The target was a dephospho-CoA kinase domain-containing protein from Chromadorea. The site was a largely helical surface with adjoining loops, where hydrophobic side chains lay among charged and polar ones.

Target sequence: MFLVGLTGGIACGKSTVSKIFRDNGVFVVDADQIARQVVEPGKPAYNQLRTEFGAEYFNDEIDGSLNREKMGNLVFHNVEARKKLNKITHTAIRKEMLWLIIQQFFHGKRFIVLDIPLLFEGGLNRFVQKIVVVSCDSDTQLERLCQRDGLSKEQAEARISSQLPNEYKVKRATYIIDNQGSVEETREQVHQIVSMLNSSWIPYVLRTGLLMCLVVAGYCLWGFFR

Starting nanobody (VHH) sequence: QVQLVESGGGVVQPGRSLRLSCAASGFLEFLIYMGWYRQAPGKQRELVARIWVNVGYTNYADSVKGRFTISRDNSKNTMYLQMNSLKPEDTAVYYCAALQVPDPDFEFPYWGQGTQVTVSS

Folding the sequences together gives this model.
């Protein structure tokens, strides 16, 4: 099984592409969704956060969820709180993502998609074999961001500039999805990418190689413990 | 908890070179970029150069393109600004900066104390 990274510039329509991958039966790991899920009530990380920070940082009057505004204010001013939050949440996110990857490997998936907004900025591009970049032009990106988030032009430009340029990402993509046009035009591009990914022999080579390594290791361990 | 310490500033003649260093310490996970900003007397702080730490992409202010080079050490904890062909208008306090993004909802900018660069005859 190989990993396909899905990314794109802010407001370029990555969520539309992610949905179309799912509609084509592709398993998509959404990093942002996982980050929210691992801190839901009943999860290990939720219990750890509740123990470390106390009930005042949770919306117990509503649903018991983490109060992100109060937590944000605390960690903005308190370095030790920031360290605790980051350690707990990122440990949980990494464990959940790895577990999902292992599960899909044992389900015989040819590939899965990792939906990661900051794929390049976070350096996670080195852990995937294929990269899909969702692209749109800079004027469309700016307009969509202003409308989506209610930002001024200056605020939207600042957020866009805090990410790597789209040109950098496009140059390093395995596949580019142009999300400038209709949803149907985008869907056709995804269908072509899925078809190309499904025709690859690489997942079989990787599984055969891993199986051979496990057989050799098992043989060596058997000889060691004899 | 990222701490940034600049060094290498000084007084130099026009046309000469300086190399600034920024040593980063503390909790360095989730850094997205590091950069150099400068502030001349009576002016606002401006971006000089930026490097995206995980991919090595760099960008520069137009006023310094071709003269300044940003880089990082192999240890990945020290950033450099090589400043060539210095001009009197490059006289400023130079600040090391970093952006840490451990969570999409939380961005943490960090600043060093600054180092003085003076270009005069």
């Amino acid at each position: 099984m190989f990993l396909v990274g899905l990314t794109g510039g802010i407001a370029c329509g990555k969520s539309t592409v992610s949905k179309i991958f799912r509609d084509n039966g592709v398993f998509v790991v959404d990093a942002d969704q996982i980050a929210r899920q691992v801190v839901e009530p009943g999860k290990p990380a939720y219990n750890q956060l509740r123990t470390e920070f106390g009930a005042e940082y949770f919306n117990d009057e509503i649903d018991g969820s983490l109060n992100r505004e109060k937590m944000g204010n605390l960690v903005f001013h308190n370095v030790e709180a920031r360290k605790k939050l980051n350690k707990i949440t990122h440990t949980a996110i990494r464990k959940e993502m790895l577990w999902l990857i292992i599960q899909q490997f044992f389900h015989g998936k040819r590939f899965i998609v990792l939906d990661i907004p900051l794929l390049f900025e976070g350096g996670l591009n080195r852990f995937v074999q294929k990269i899909v970049v969702v692209s749109c032009d800079s004027d469309t990106q700016l307009e969509r961001l202003c409308q989506r988030d209610g930002l001024s032009k200056e605020q939207a430009e600042a957020r866009i500039s805090s990410q790597l340029p789209n040109e950098y990402k496009v140059k390093r993509a395995t596949y580019i999805i142009d999300n400038q046009g209709s949803v149907e035009e985008t869907r056709e591009q995804v269908h072509q990418i899925v078809s190309m990914l499904n025709s690859s022999w690489i997942p079989y080579v990787l599984r055969t190689g891993l199986l051979m390594c496990l057989v050799v290791a098992g043989y060596c361990l058997w000889g060691f413990f004899r | 908890q990222v701490q940034l310490v600049e060094s290498g500033g000084g007084v130099v003649q026009p046309g000469r070179s300086l190399r600034l260093s920024c040593a980063a310490s503390g909790f360095l996970e989730f850094l997205i970029y590091m950069g150099w900003y400068r502030q001349a007397p009576g002016k606002q702080r401006e971006l000089v150069a930026r490097i995206w730490v995980n991919v090595g992409y760099t960008n520069y202010a137009d006023s310094v393109k071709g003269r300044f080079t940003i880089s990082r050490d192999n240890s990945k904890n020290t950033m450099y600004l090589q400043m060539n062909s210095l001009k009197p208008e490059d006289t400023a306090v130079y600040y090391c900066a970093a952006l840490q993004v451990p969570d999409p909802d939380f961005e943490f900018p960090y600043w060093g104390q600054g180092t003085q660069v003076t270009v005069s005859s």

Nothing was measured in a laboratory: all structures were computed, and each effect was judged from the predicted interface. Residues were numbered sequentially along each chain, and each candidate was compared with its parent, the best design up to that point.

In the starting model, the binder's CDR2 lay against the target around Glu121 and between Ser161 and Tyr168. CDR1 reached target His90 and Glu121, while CDR3 met Gly72, Arg82, Asn86 and His90.

When the binder took on p.Asp103Glu and p.Phe108Leu in CDR3, its engagement with the target was predicted to be preserved. Neither acid at position 103 made a lasting contact. Leucine gave up the phenyl ring's packing against target Arg82, and binder Pro102 lost its contacts with target Asn86 and His90. These losses had no evident cost, and the parent was retained.

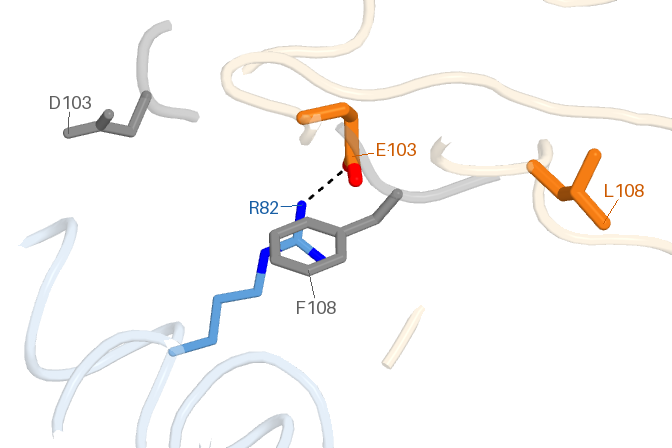
Changes p.Asp103Glu and p.Phe108Leu, with the old binder overlaid on the new pose, old side chains in gray, new ones in orange and target Arg82 in blue. The close-ups each come from a single predicted structure, whose polar contacts are dashed; only those that persist from model to model count as bonds in the text.

With p.Phe106Thr and p.Pro109Glu, both in CDR3, the modelled interaction benefited. Threonine lost the ring's contact with target Gly72, position 109 had no stable partner before or after, and binder Pro102 no longer rested on target Asn86. The contacts therefore did not explain the gain. Both changes were carried forward.

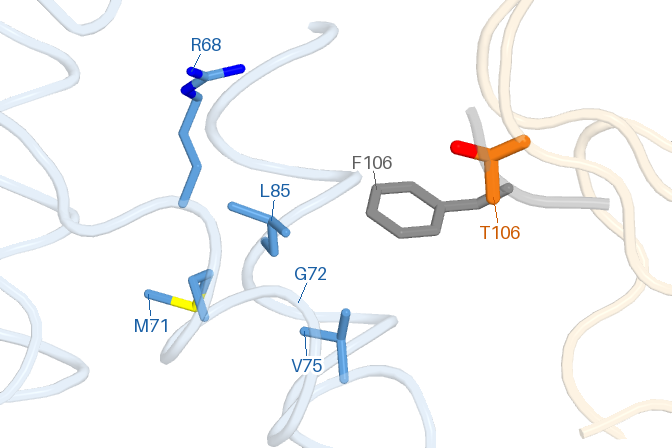
Change p.Phe106Thr beside target Arg68, Met71, Gly72, Val75 and Leu85.

The p.Phe108Gln candidate was assessed next, and its computed binding was on par with the parent's. In CDR3, the ring had packed against target Phe76 and Arg82, whereas the amide formed a hydrogen bond to Arg82. One kind of contact may have offset the other. The change was not adopted.

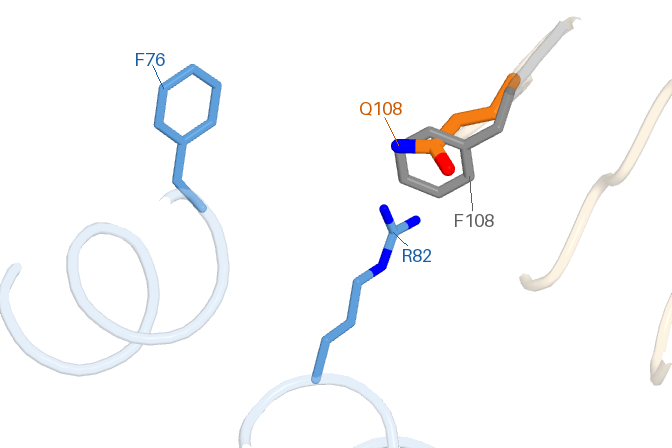
Change p.Phe108Gln beside target Phe76 and Arg82.

Once p.Arg50Gly in CDR2 and p.Phe108Tyr in CDR3 were introduced, the nanobody was predicted to bind far more weakly. In the parent, Arg50 donated a hydrogen bond to the backbone of target Ser161, and Phe108 lay against target Phe76 and Arg82. The candidate could not be placed reliably and was discarded. Losing the arginine's bond was a plausible cause, but the added hydroxyl at position 108 could not be excluded.

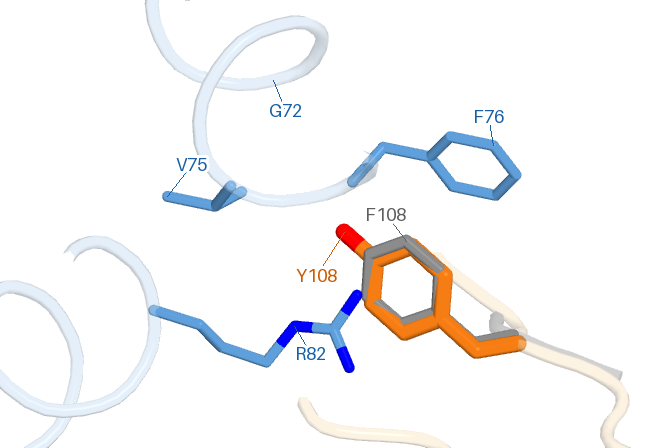
Change p.Phe108Tyr with target Gly72, Val75, Phe76 and Arg82.

Next to the parent, the candidate with p.Phe30Asn in CDR1 and p.Thr106Phe in CDR3 was expected to bind equally well. The smaller Asn30 only grazed target Asn86 and His90, where the ring had rested. Meanwhile, Phe106 met target Arg68 and Gly72, binder Pro104 reached target Asp32 and Ala35, and binder Asp105 formed a salt bridge with target Arg36. Neither change was kept.

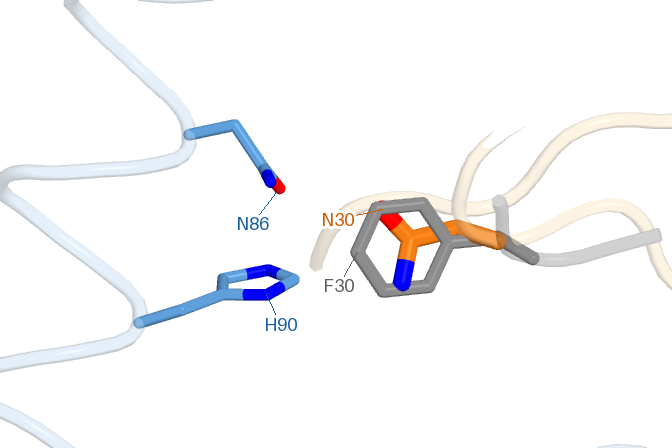
Change p.Phe30Asn beside target Asn86 and His90.

When the binder took on p.Phe30Asn alone, its predicted engagement was preserved. Contact with target Asn86 and His90 again became marginal, while binder Gln100 gained a hydrogen bond to target Arg82. The ring at position 30 thus seemed dispensable, and Phe106 had apparently added little to the preceding candidate. The parent stood.

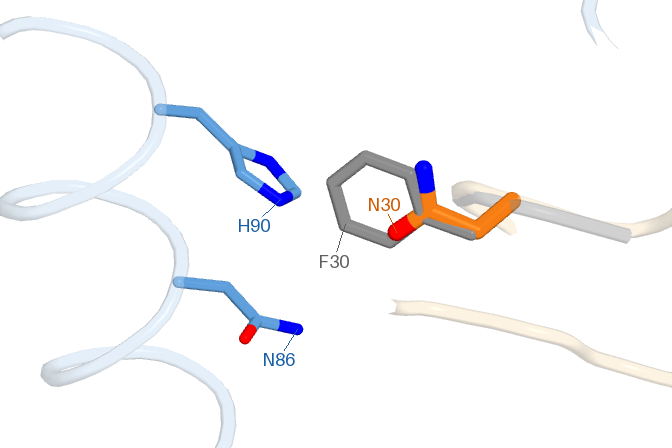
Target Asn86 and His90 around the binder change p.Phe30Asn.

With p.Phe30Asn in CDR1 and p.Trp52Lys in CDR2, the modelled interaction suffered severely. No dependable binding arrangement emerged, and the pair was dropped. Since p.Phe30Asn alone had been tolerated, the likelier cause was the replacement of Trp52, which had packed against target Gln163 and Leu164. A flexible, charged lysine probably could not substitute for the broad indole face.

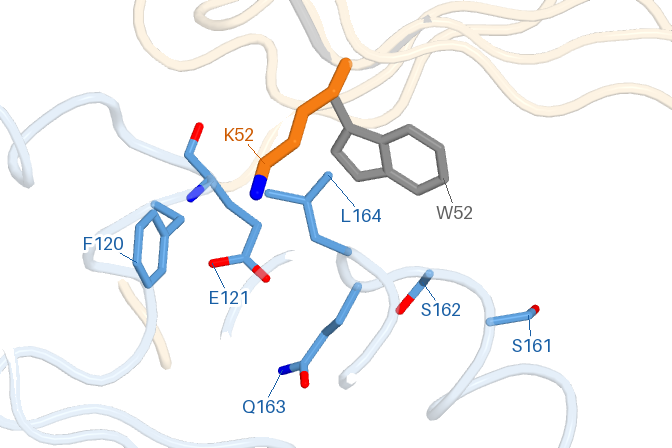
Change p.Trp52Lys, overlaid on the earlier design's pose, with target Phe120, Glu121 and Ser161 through Leu164.

For the candidate carrying p.Asp103Phe and p.Thr106Phe in CDR3, computed binding was stronger than the parent's. Neither old residue had held a lasting contact. Now Phe103 lay against target Arg68 and Thr89, Phe106 met target Gly72 and Leu85, and binder Pro104 reached target Ala35. The rings plausibly buried more of the helical surface together, although p.Asp103Phe was never examined alone. Both were carried forward.

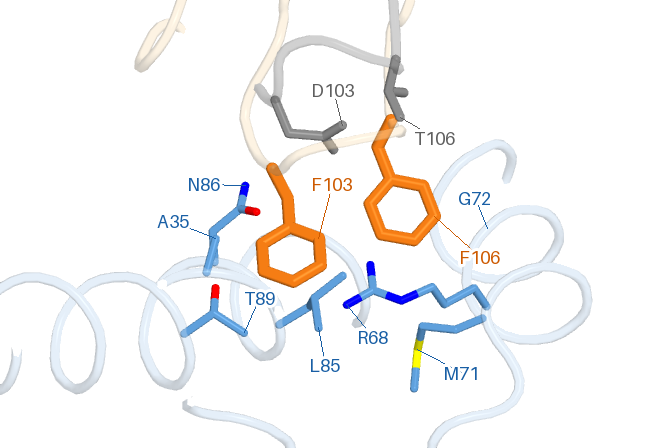
Changes p.Asp103Phe and p.Thr106Phe among target Ala35, Arg68, Gly72, Leu85 and Thr89.

Once p.Phe27Tyr was introduced in CDR1, the nanobody was predicted to bind neither more tightly nor more weakly. Tyrosine kept the packing against target Lys83 and Asn86 and also reached Arg82. These polar surroundings seemed to accept a hydroxyl without rewarding it, and Phe27 stayed.

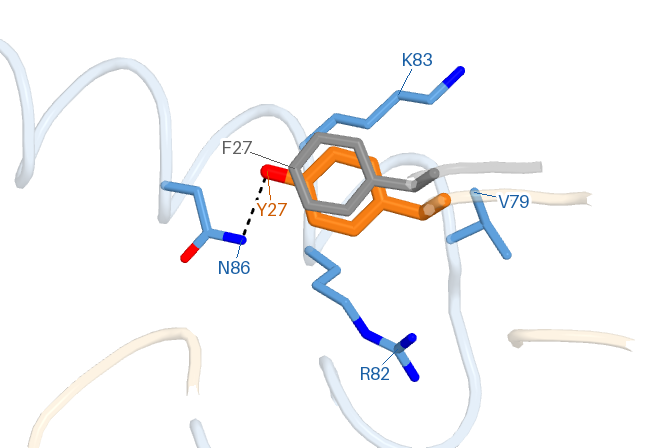
Change p.Phe27Tyr beside target Val79, Arg82, Lys83 and Asn86.

Next to the parent, the p.Pro104Val candidate was expected to bind better. At this CDR3 position, proline had touched only target Ala35; valine also met Asp32 and Arg36, and its backbone formed a hydrogen bond to Arg68. Binder Asp105 paired with target Arg36, and binder Tyr110 met target Phe76. Binder Phe108 exchanged target Arg82 for Gly72, while binder Phe103 left target Arg68. The gain may have reflected a reseating of the loop more than the valine side chain itself. The change was carried forward.

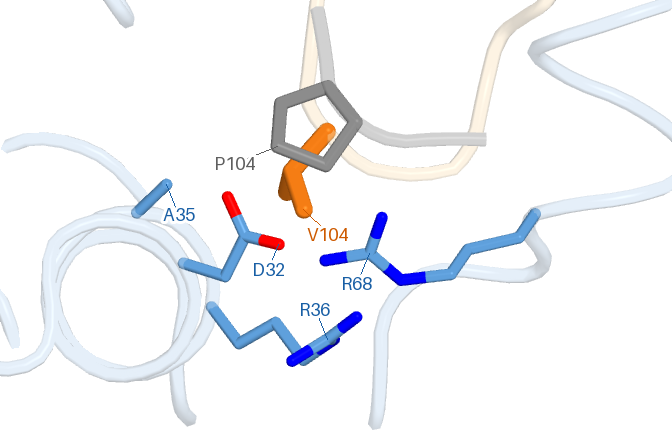
Change p.Pro104Val among target Asp32, Ala35, Arg36 and Arg68.

When the binder took on p.Phe103Leu in CDR3, its predicted engagement was impaired. The ring had spanned target Ala35, Val39, Thr89 and Ile93, whereas leucine reached only Leu85 and Thr89. Binder Phe108 and Tyr110 also lost their packing against target Gly72 and Phe76, respectively. This largely nonpolar patch apparently called for the size or flatness of a ring, so Phe103 remained.

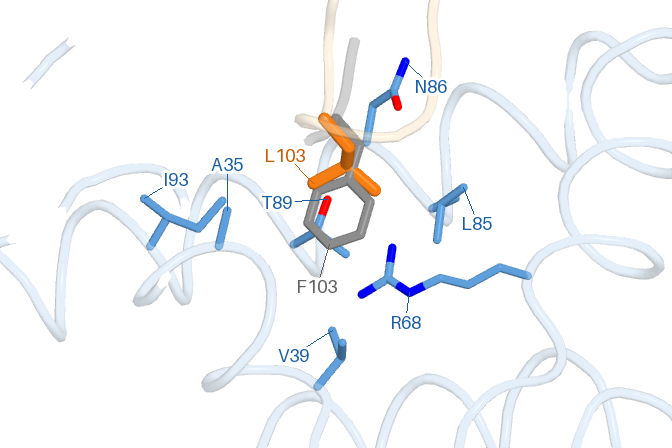
Change p.Phe103Leu among target Ala35, Val39, Leu85, Thr89 and Ile93.

With p.Phe30Tyr in CDR1, the modelled interaction was essentially unaffected. Both rings rested on target Asn86 and His90, and the hydroxyl added no contact. Together with the asparagine result, this suggested a permissive position. The parent was retained.

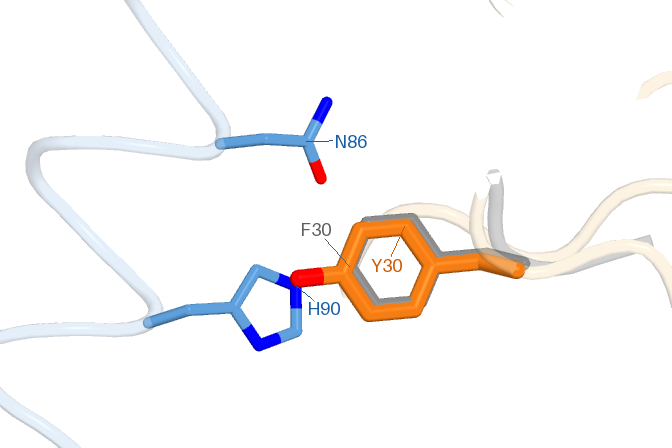
Change p.Phe30Tyr beside target Asn86 and His90.

The candidate with p.Tyr57Phe in CDR2 and p.Phe106Tyr in CDR3 was then assessed, and its computed binding was weaker than the parent's. Position 57 kept its contacts with target Leu164, Pro165 and Tyr168. Tyr106 still packed against target Arg68, Met71, Gly72 and Leu85 and gained a hydrogen bond to the Arg68 backbone, but lost Val75. A hydroxyl may have fitted poorly in this mostly hydrophobic setting, or been missed at position 57. Neither change was kept.

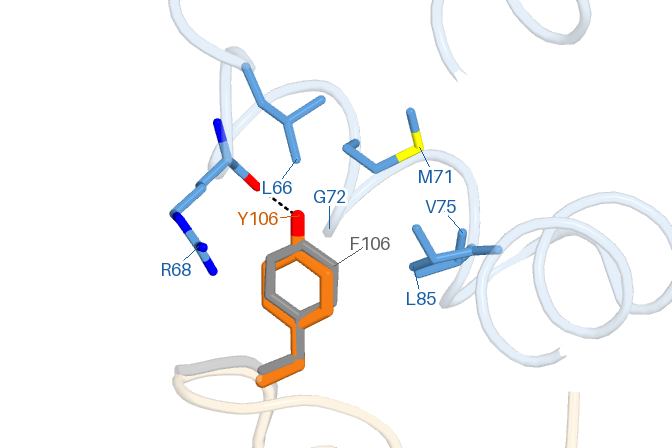
Change p.Phe106Tyr among target Leu66, Arg68, Met71, Gly72, Val75 and Leu85.

Once p.Gln100Asp was introduced in CDR3, the nanobody was predicted to bind more tightly. Both side chains only brushed target Arg82, although the carboxylate may have been attracted to its positive charge. New hydrogen bonds joined binder Glu29 to target Asn86 and binder Tyr110 to the backbone of target Phe76, while binder Phe27 left target Arg82 and Asn86. The benefit could thus have been indirect. Asp100 was carried forward.

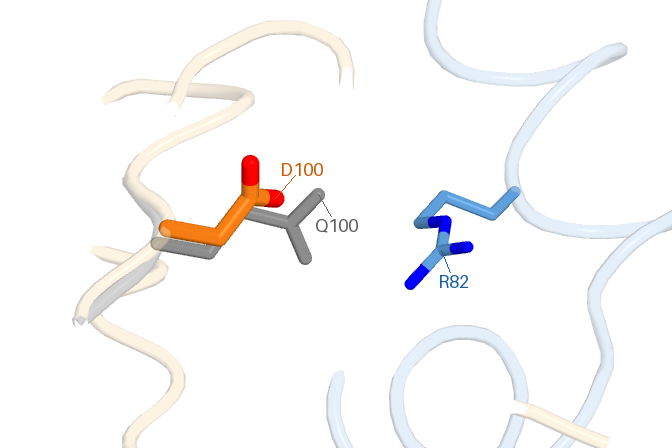
Change p.Gln100Asp beside target Arg82.

Next to the parent, the candidate with p.Asp105Ile and p.Phe106Ile in CDR3 was expected to bind worse. Ile105 traded salt bridges with target Arg36 and Arg68 for packing against Met71 and Leu85, while Ile106 kept none of the ring's contacts. Binder Phe103 moved from target Ala35 and Val39 to His90, binder Val104 gained target Val39 and Thr89, and binder Pro102 lost its hydrogen bond to target His90. The loop seemed to have shifted unfavorably, though neither change could be blamed individually. Both were discarded.

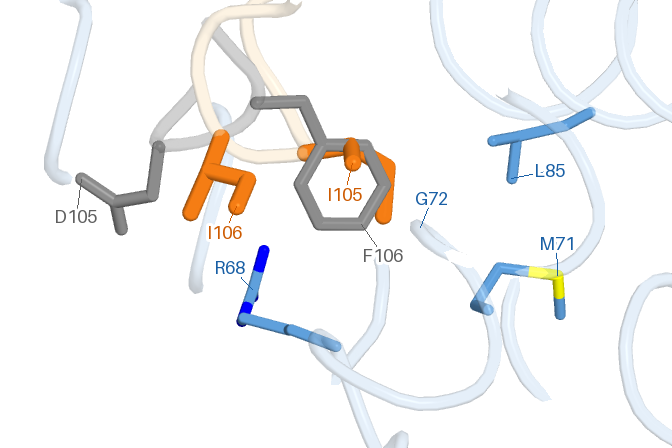
Changes p.Asp105Ile and p.Phe106Ile, with the old binder overlaid on the new pose, near target Arg68, Met71, Gly72 and Leu85.

When the binder took on p.Val104Pro in CDR3, its predicted engagement was preserved. Proline lost target Arg36 but kept Asp32, Ala35 and the backbone hydrogen bond to Arg68, and binder Phe103 regained target Arg68. In this background, which now included Asp100, the loop apparently sat well with either residue. Val104 was retained.

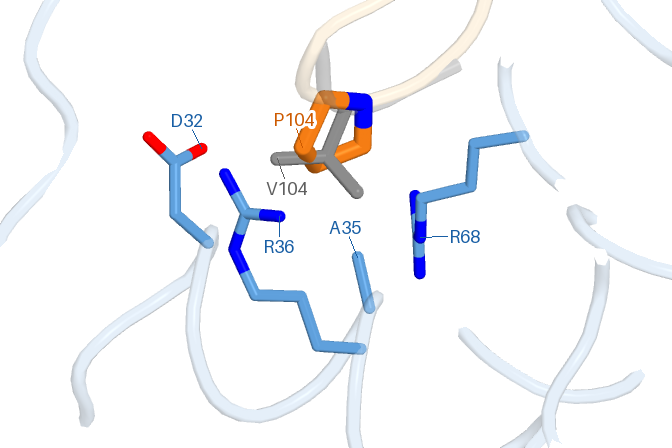
Change p.Val104Pro among target Asp32, Ala35, Arg36 and Arg68.

The best design overall carried p.Gln100Asp, p.Asp103Phe, p.Pro104Val and p.Pro109Glu, with position 106 back at its starting phenylalanine. Its interface was modelled with confidence, and its predicted binding ranked far above that of the starting nanobody.

Final sequence: QVQLVESGGGVVQPGRSLRLSCAASGFLEFLIYMGWYRQAPGKQRELVARIWVNVGYTNYADSVKGRFTISRDNSKNTMYLQMNSLKPEDTAVYYCAALDVPFVDFEFEYWGQGTQVTVSS

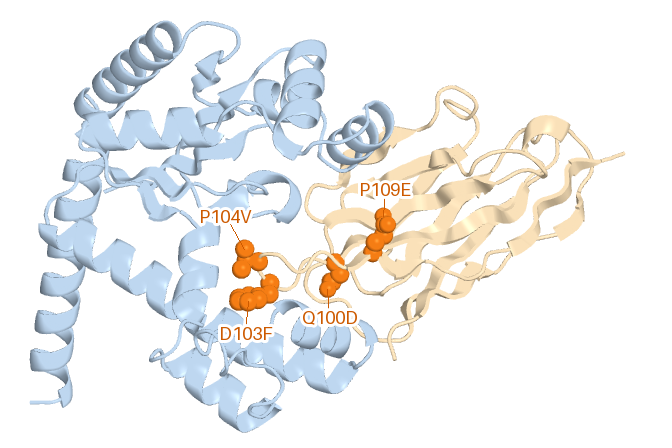
The whole final complex, with the target in pale blue, the binder in pale orange and side chains differing from the start as orange spheres.

Taken together, the predictions favored a binder that held two parts of this target. On one side, CDR2 laid Trp52, Val55 and Tyr57 around target Leu164, while binder Arg50 and Asn54 formed hydrogen bonds to the target backbone. On the other, CDR3 placed Phe103 and Phe106 on hydrophobic helical patches, with Asp105 paired to target Arg36 and Arg68. An acid was preferred at binder position 100, near target Arg82, and valine or proline served at 104 in the final background. Binder positions 27, 30 and 108 tolerated some variation. The predictions argued against lysine at 52 and leucine at 103. They also disfavored three pairs whose members were never separated: glycine at 50 with tyrosine at 108, phenylalanine at 57 with tyrosine at 106, and isoleucine at both 105 and 106.